# Single-residue edits to a minibinder against an ADF-H domain-containing protein from Chytridiomycetes

Target sequence: MANNTCDIDNGVLESFKKFRFRKAKSNAALVLKIDPKQLMIVEDETHENVTIDDLASELPDTSPRYIVLSYENKHDDGRVSYPLVGLFYCPDGSSDQSRMLYASAKSYVFQKADISGKIYDLNEAEELTDSWLAERLKGSSTRP

Starting binder sequence: SIEFPSPEEEREFYRLLRQYRRELGDELFERMLEYFREEYKKRGDEYTAVVLLRRAYRRFRKLQ

The predicted pose of the binder on its target:
Amino acid sequence: MANNTCDIDNGVLESFKKFRFRKAKSNAALVLKIDPKQLMIVEDETHENVTIDDLASELPDTSPRYIVLSYENKHDDGRVSYPLVGLFYCPDGSSDQSRMLYASAKSYVFQKADISGKIYDLNEAEELTDSWLAERLKGSSTRP
Amino acid sequence: SIEFPSPEEEREFYRLLRQYRRELGDELFERMLEYFREEYKKRGDEYTAVVLLRRAYRRFRKLQ
């Protein structure tokens, strides 16, 4: 049953709870990495009240990350919602070993974050924009 | 010392240093450089120097 390549640090599990019950009306992002010595998913950075452009500018260009994003989604009709979004960020500058390692734990991480339907892949930080997120979130709402 | 993946990245890095010095002024620029050096020691295996320099600049730009 256990096919977890990596364990998840208890601090990360607590941060998942905080994001799940977050009430603030702004973007927040929990950025996670794998500690390769321990094979442990740990918190890298947490951003509060962050623009998507600023978040994208913070990302590494030679190592992957998992991102749990509480996103301020402004709908065309003026409604605002705050879905939790999972981002699997795997930039082209990453080693093959890092790509494989991060891919192997992706499902487990987002399962523990209680994210199942709004998980999107990124290969360049420049892809991460409000426009890109809004388009993806419209697709999720209209589920095929 | 700083390693660059290409001569183009090295040229961009030094171009940005000149730009950021002009924009921040000497005092903030030197503080930004110290921050960058510490970040490069910690994160140089996951970020190129240009990206770390841009990250550092964004933090110090907000202090103006």

The target was an ADF-H domain-containing protein from Chytridiomycetes, possibly one domain of it. Its largely acidic site comprised helix residues Asp54, Ser57 and Glu58, a loop from Leu59 to Ser63, and strand residues Lys33, Asp44, Glu45, His47 and Arg65. The 64-residue binder met this surface with its second and third helices and the loop between them.

Each mutant carried one edit to the working design, the best design up to that point. All structures and changes in binding described here were computed, and none was measured.

## Arg55 to Gly

Changing Arg55 to Gly, in the binder's third helix, sharply reduced predicted binding. The arginine had formed salt bridges with target Glu45 and Glu58, lying against the latter and hydrogen-bonding to its backbone. Glycine has no side chain to do any of this, and the mutant could not be placed reliably on the target.

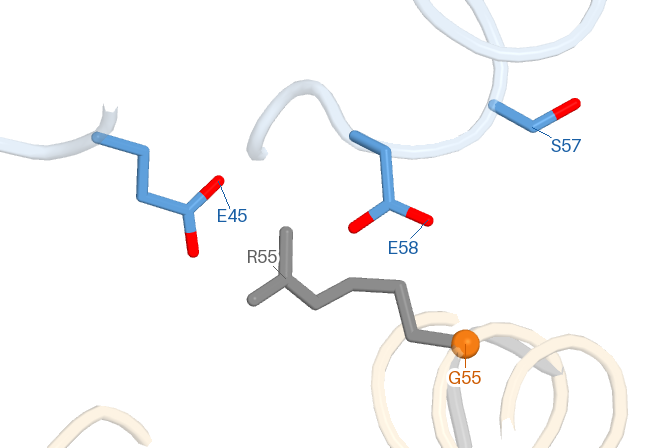
Arg55 to Gly, overlaid on the working design's pose, with the old side chain in gray, the new residue in orange, and target Glu45, Ser57 and Glu58 in blue. These views use one predicted model apiece and draw its polar contacts as dashes; the description keeps to bonds found in a majority of the models.

## Lys62 to Asn

The edit of Lys62 to Asn left predicted binding essentially unchanged. Neither residue, near the end of the third helix, kept a steady contact with the target. Binder Arg61 gained a salt bridge with target Asp54 without evident benefit, and the edit was not kept.

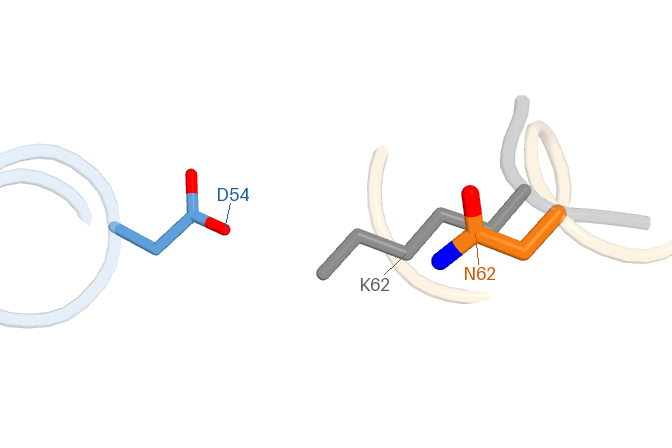
Lys62 to Asn, shown with target Asp54.

## Arg58 to His

Changing Arg58 to His made little difference to computed binding. This third-helix arginine had rested against target Asp54 and Ser57 and paired with the charges of Asp54 and Glu58, whereas histidine only hydrogen-bonded to Asp54. Binder Arg59 gained a salt bridge with target Glu45, and binder Glu46 lost its hydrogen bond to Ser63. The Arg58 salt bridges appeared dispensable or compensated.

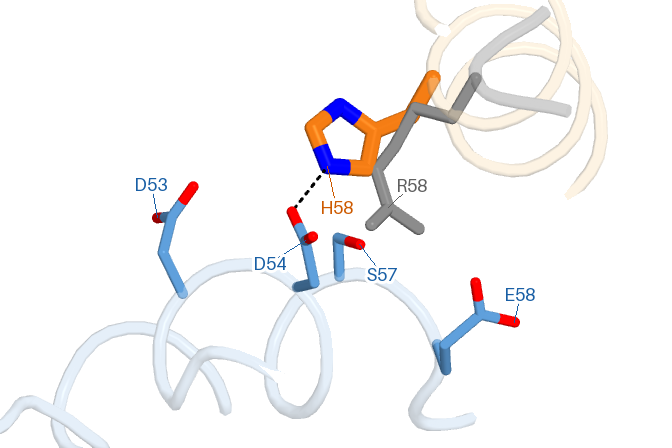
Arg58 to His, with target Asp53, Asp54, Ser57 and Glu58.

## Glu46 to Arg

The calculation strongly disfavored Glu46 to Arg. From the binder's loop, the glutamate had formed salt bridges with target Lys33 and Arg65 and a hydrogen bond to Ser63, while its backbone bonded to Thr62. No dependable bound arrangement emerged for the mutant, plausibly because a positive side chain now faced a basic patch.

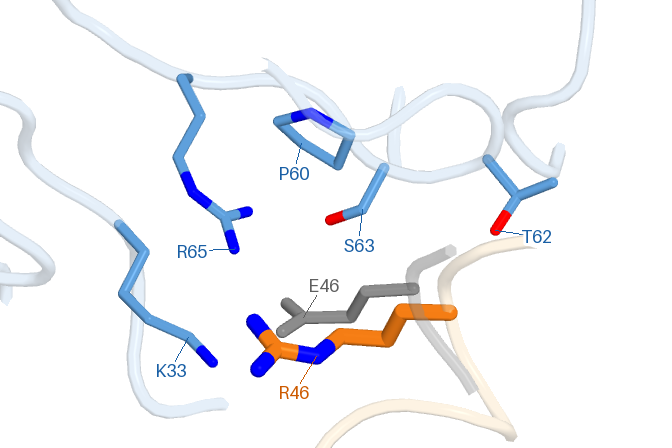
Glu46 to Arg, overlaid on the working design's pose, with target Lys33, Thr62, Ser63 and Arg65.

## Arg43 to Met

The Arg43 to Met mutant was a far poorer predicted binder. Arg43, in the second helix, had formed salt bridges with target Asp44 and Glu45, and without it the binder's placement became uncertain. Methionine is long and flexible but uncharged, suggesting that reach alone did not satisfy this acidic pair.

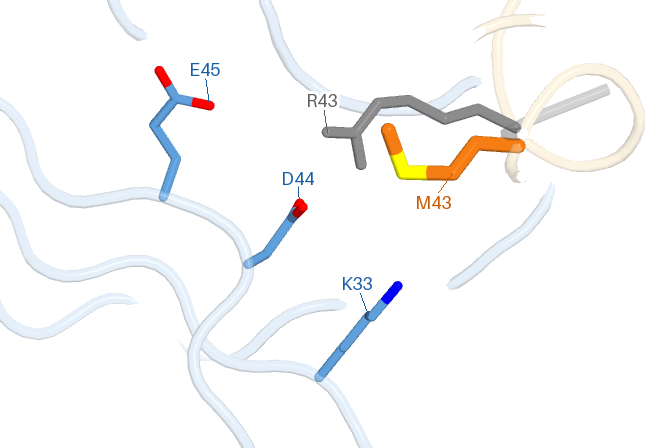
Arg43 to Met, with target Lys33, Asp44 and Glu45.

## Arg55 to Trp

Computed binding went down steeply on changing Arg55 to Trp. The model found no convincing complex once the salt bridges to target Glu45 and Glu58 were unavailable. Tryptophan offers a broad packing surface, but bulk apparently could not stand in for arginine's charged, hydrogen-bonding tip.

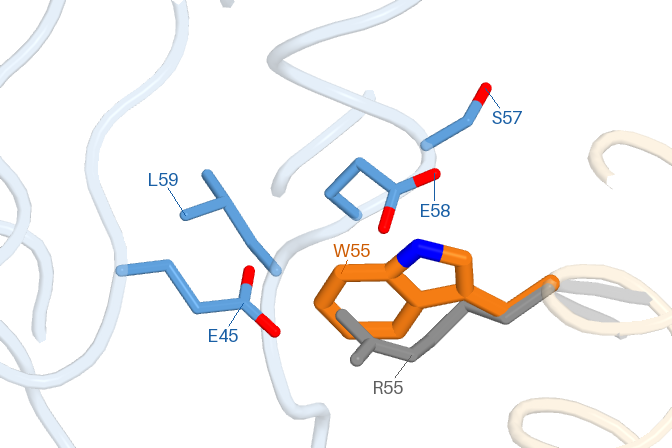
Arg55 to Trp, overlaid on the working design's pose, with target Glu45, Ser57, Glu58 and Leu59.

## Tyr47 to Arg

Tyr47 to Arg was predicted to destabilize the complex severely. This loop tyrosine had lain against target Leu59 and Pro60 and hydrogen-bonded to the backbone of Glu58, with its own backbone bonded to Thr62. The mutant had no well-defined position on the target. Despite the acids nearby, this nonpolar spot probably suited an aromatic ring better than a charge.

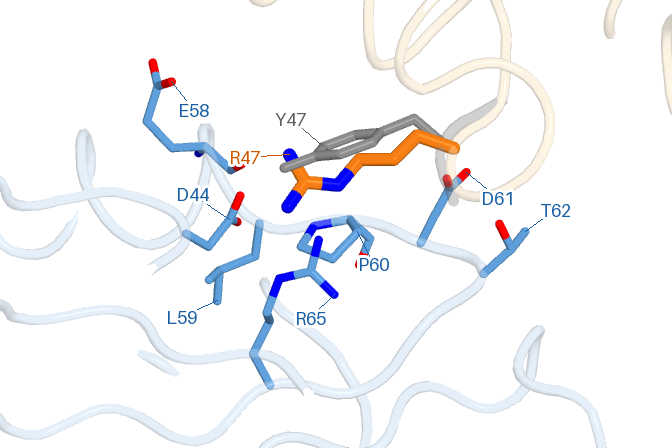
Tyr47 to Arg, overlaid on the working design's pose, with target residues including Glu58, Leu59, Pro60 and Thr62.

## Arg43 to Asp

Predicted binding was greatly reduced by Arg43 to Asp. The aspartate paired with target Lys33 instead of Asp44 and Glu45, and the binder shifted. Binder Tyr47 gained hydrogen bonds to target Asp44 and Arg65, and binder Val51 met Glu58, but binder Glu46 lost its Lys33 salt bridge and its backbone bonds to Thr62. The new contacts evidently did not repay those losses.

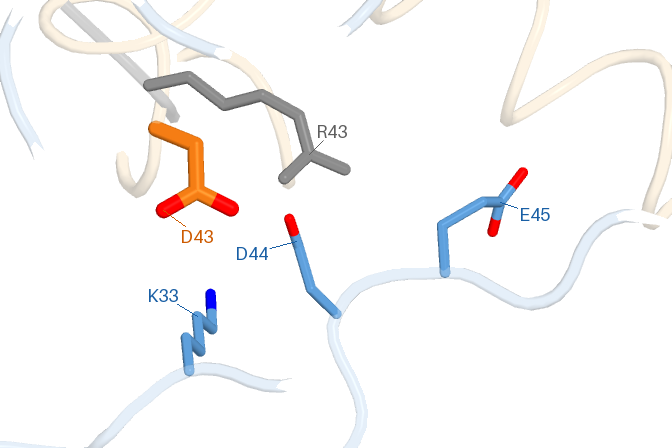
Arg43 to Asp, with target Lys33, Asp44 and Glu45.

## Thr48 to Ile

Thr48 to Ile, in the binder's loop, gave a poorer predicted binder. Isoleucine preserved the packing and backbone hydrogen bond with target Asp61 but lacked the hydroxyl that had also bonded to it, a likely cause of the decline.

Elsewhere, binder Tyr47 lost its bond to target Thr62, Val51 lost contact with Asp61, and binder Glu39 approached the like charge of target Glu45. Two gains did not compensate: a backbone bond from binder Glu46 to Asp61 and a salt bridge from binder Arg59 to Glu45.

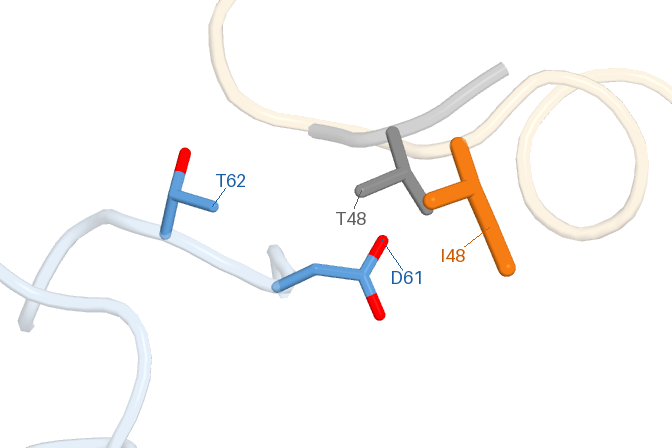
Thr48 to Ile, with target Asp61 and Thr62.

## Glu46 to Asn

With Glu46 changed to Asn, computed binding fell far below that of the working design. The shorter, neutral amide could not form the salt bridges with target Lys33 and Arg65, and no trustworthy complex was obtained. Removing the negative charge thus seemed damaging even without reversing it.

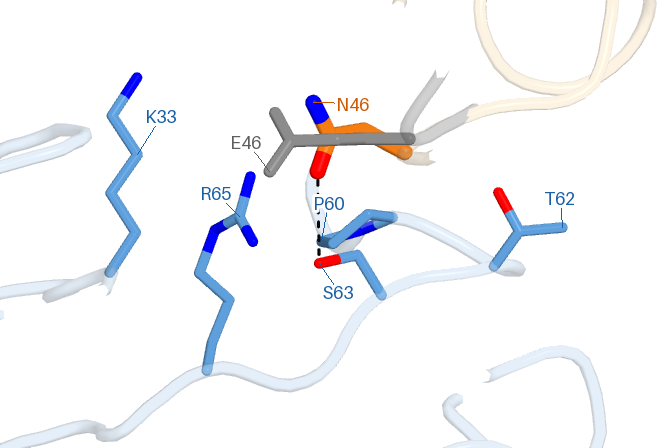
Glu46 to Asn, with target Lys33, Thr62, Ser63 and Arg65.

## Arg58 to Ile

Arg58 to Ile improved predicted binding, and this mutant became the working design. Isoleucine gave up the salt bridges with target Asp54 and Glu58 and only grazed Ser57. Binder Arg59 gained a salt bridge with target Glu45, and binder Glu46 lost its hydrogen bond to Ser63. Both changes had also accompanied histidine, which brought no gain, so the contacts did not explain the improvement.

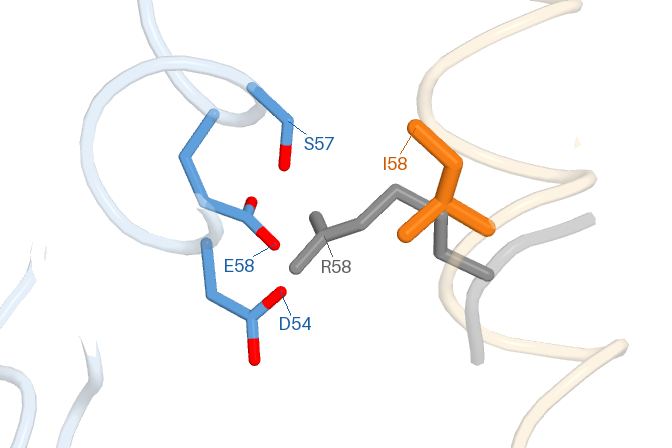
Arg58 to Ile, with target Asp54, Ser57 and Glu58.

## Val51 to Thr

Val51 to Thr was favored by the calculation and was carried forward with Ile58. In the third helix, valine had simply leaned on target Asp61. The similarly sized threonine hydrogen-bonded to it, probably a better match for a carboxylate.

Binder Glu46 also regained its bond to target Ser63, and Ile58 settled against target Asp54 and Glu58. Binder Tyr47 lost its hydrogen bonds to Glu58 and Thr62, and binder Lys62 lost a salt bridge it had made with Asp54 in the preceding working design.

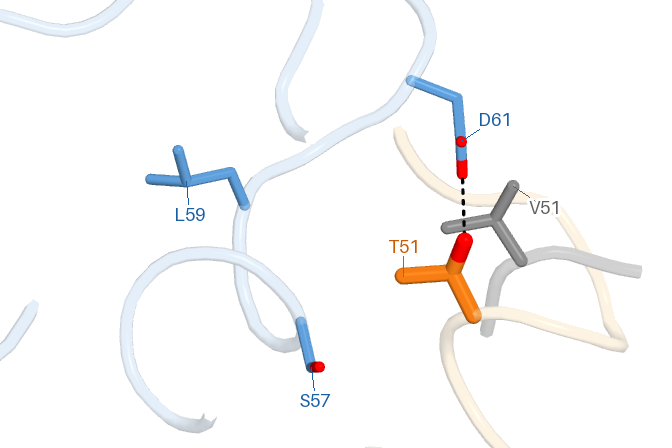
Val51 to Thr, with target Ser57, Leu59 and Asp61.

## Glu46 to Asn, revisited

On the new working design, Glu46 to Asn again reduced predicted binding, though less drastically. Backbone-to-backbone bonds with target Asp61 and Thr62 survived, as did packing against Ser63. The salt bridges to Lys33 and Arg65 and the hydrogen bond to Ser63 disappeared, and binder Arg43 disengaged from target Asp44 and Glu45. Backbone pairing apparently could not replace the charged contacts.

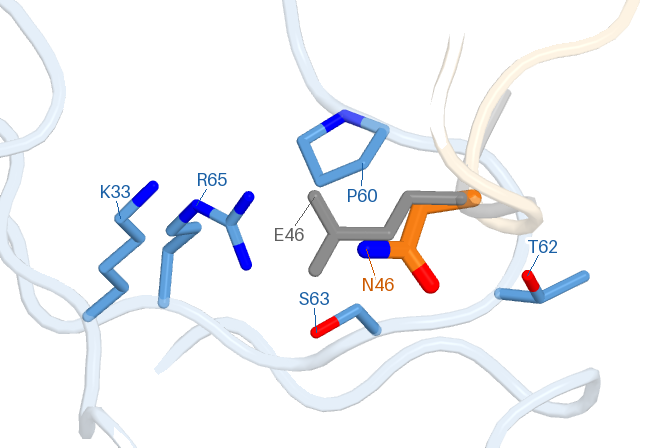
Glu46 to Asn, with target Lys33, Pro60, Thr62, Ser63 and Arg65.

## Thr48 to Ser

Predicted binding was about the same after Thr48 to Ser, and threonine was retained. Serine no longer packed against target Asp61 but kept both the backbone and side-chain hydrogen bonds to it. Together with the isoleucine mutant, this suggested that the hydroxyl mattered more than the packing.

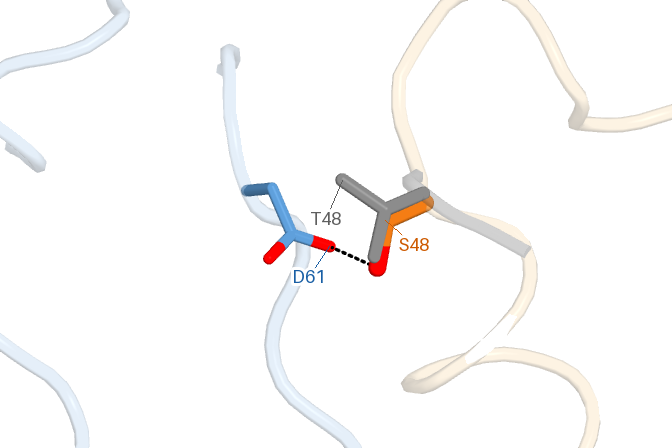
Thr48 to Ser, with target Asp61.

## Glu3 to Val

The calculation neither favored nor disfavored Glu3 to Val. This position lay in a loop near the binder's N terminus, where neither side chain engaged the target consistently. The edit was not kept.

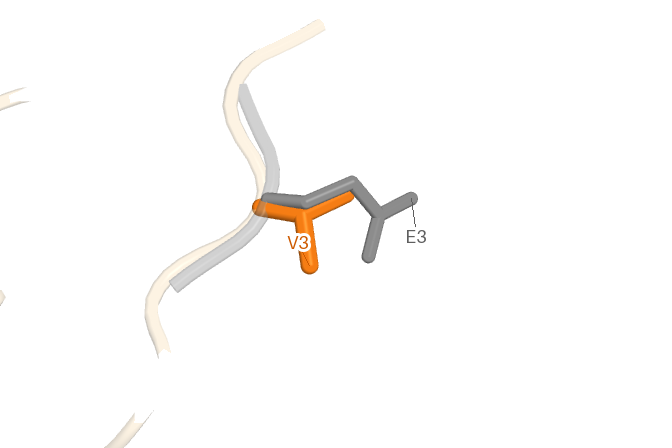
Glu3 to Val, with no target residue near enough to be drawn.

## Arg59 to His

The Arg59 to His mutant was a comparable predicted binder and was not adopted. Histidine at this third-helix position made no lasting contact, abandoning salt bridges with target Glu45 and Glu58. Those from binder Glu46 to target Lys33 and from binder Arg55 to target Glu58 also disappeared. The contacts did not explain why these losses cost so little.

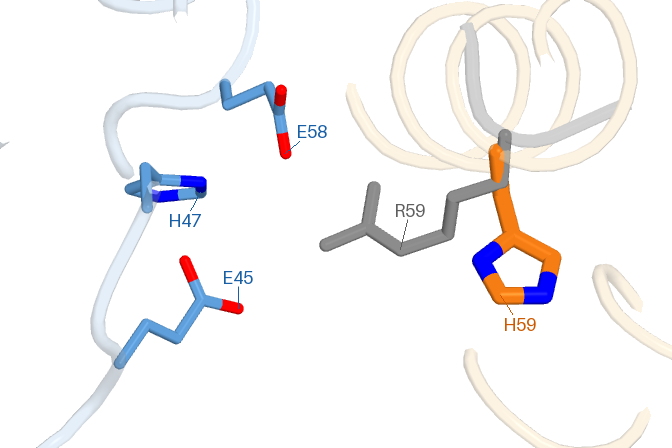
Arg59 to His, with target Glu45, His47 and Glu58.

## Asp45 to Thr

Computed binding held level when binder Asp45 was changed to Thr. This loop residue hydrogen-bonded to target Thr62 through its backbone, and threonine did likewise, which probably accounted for the tolerance. The working design kept aspartate.

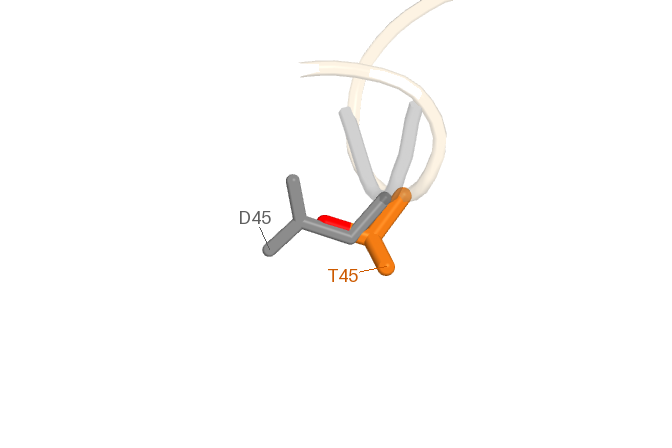
Asp45 to Thr, with no target residue close enough to be shown.

## Arg55 to Asn

Arg55 to Asn was predicted to destabilize the complex greatly. No reliable binding mode was found without the arginine's contacts to target Glu45 and Glu58. Asparagine can donate hydrogen bonds but is short and neutral. As with glycine and tryptophan, the result pointed to a need for a long, positively charged side chain.

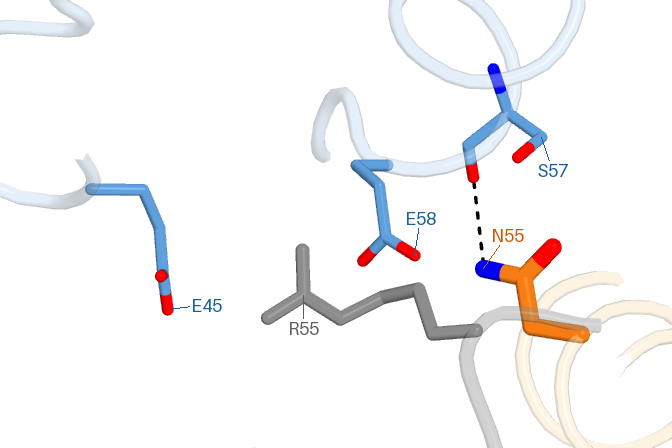
Arg55 to Asn, overlaid on the working design's pose, with target Glu45, Ser57 and Glu58.

## Asp45 to Tyr

Changing binder Asp45 to Tyr had no appreciable effect on predicted binding, and the edit was not kept. The backbone hydrogen bond to target Thr62 gave way to a glancing contact, and binder Glu46 lost its salt bridge with target Lys33. Tolerance of both threonine and tyrosine suggested that this side chain contributed little.

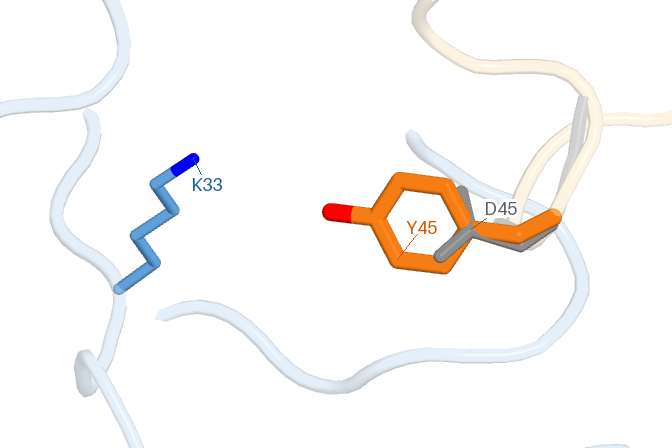
Asp45 to Tyr, with target Lys33.

## The final design and the target's preferences

The best design overall combined Arg58 to Ile with Val51 to Thr. It was a better predicted binder than the starting design, and its interface was modelled with confidence.

Final binder sequence: SIEFPSPEEEREFYRLLRQYRRELGDELFERMLEYFREEYKKRGDEYTAVTLLRRAYIRFRKLQ

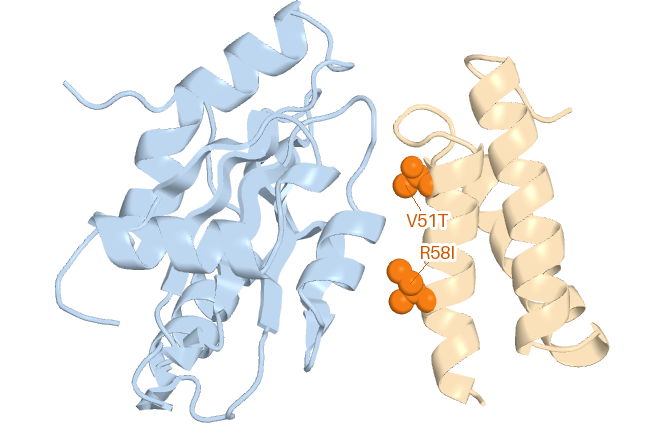
The whole final complex, with the target in pale blue, the binder in pale orange, and the edited side chains Thr51 and Ile58 as orange spheres.

The predictions favored a binder that matched the site's charges locally. Binder Arg43 faced target Asp44 and Glu45, Arg55 reached target Glu45 and Glu58, and Glu46 answered target Lys33 and Arg65 while pairing its backbone with the target loop. Binder Tyr47 supplied an aromatic ring over target Leu59 and Pro60.

Around target Asp61, the calculation preferred small hydroxyl-bearing side chains: Thr or Ser at binder position 48 and Thr at 51. At binder position 58 it preferred isoleucine to arginine or histidine, despite the neighboring acids. Binder positions 3, 45, 59 and 62 tolerated the substitutions tried.

The predictions argued against neutralizing or reversing the charge at binder positions 43 and 46, replacing Arg55 with a neutral residue whether small or bulky, exchanging the Tyr47 ring for a positive charge, and trading the hydroxyl at 48 for hydrophobic bulk.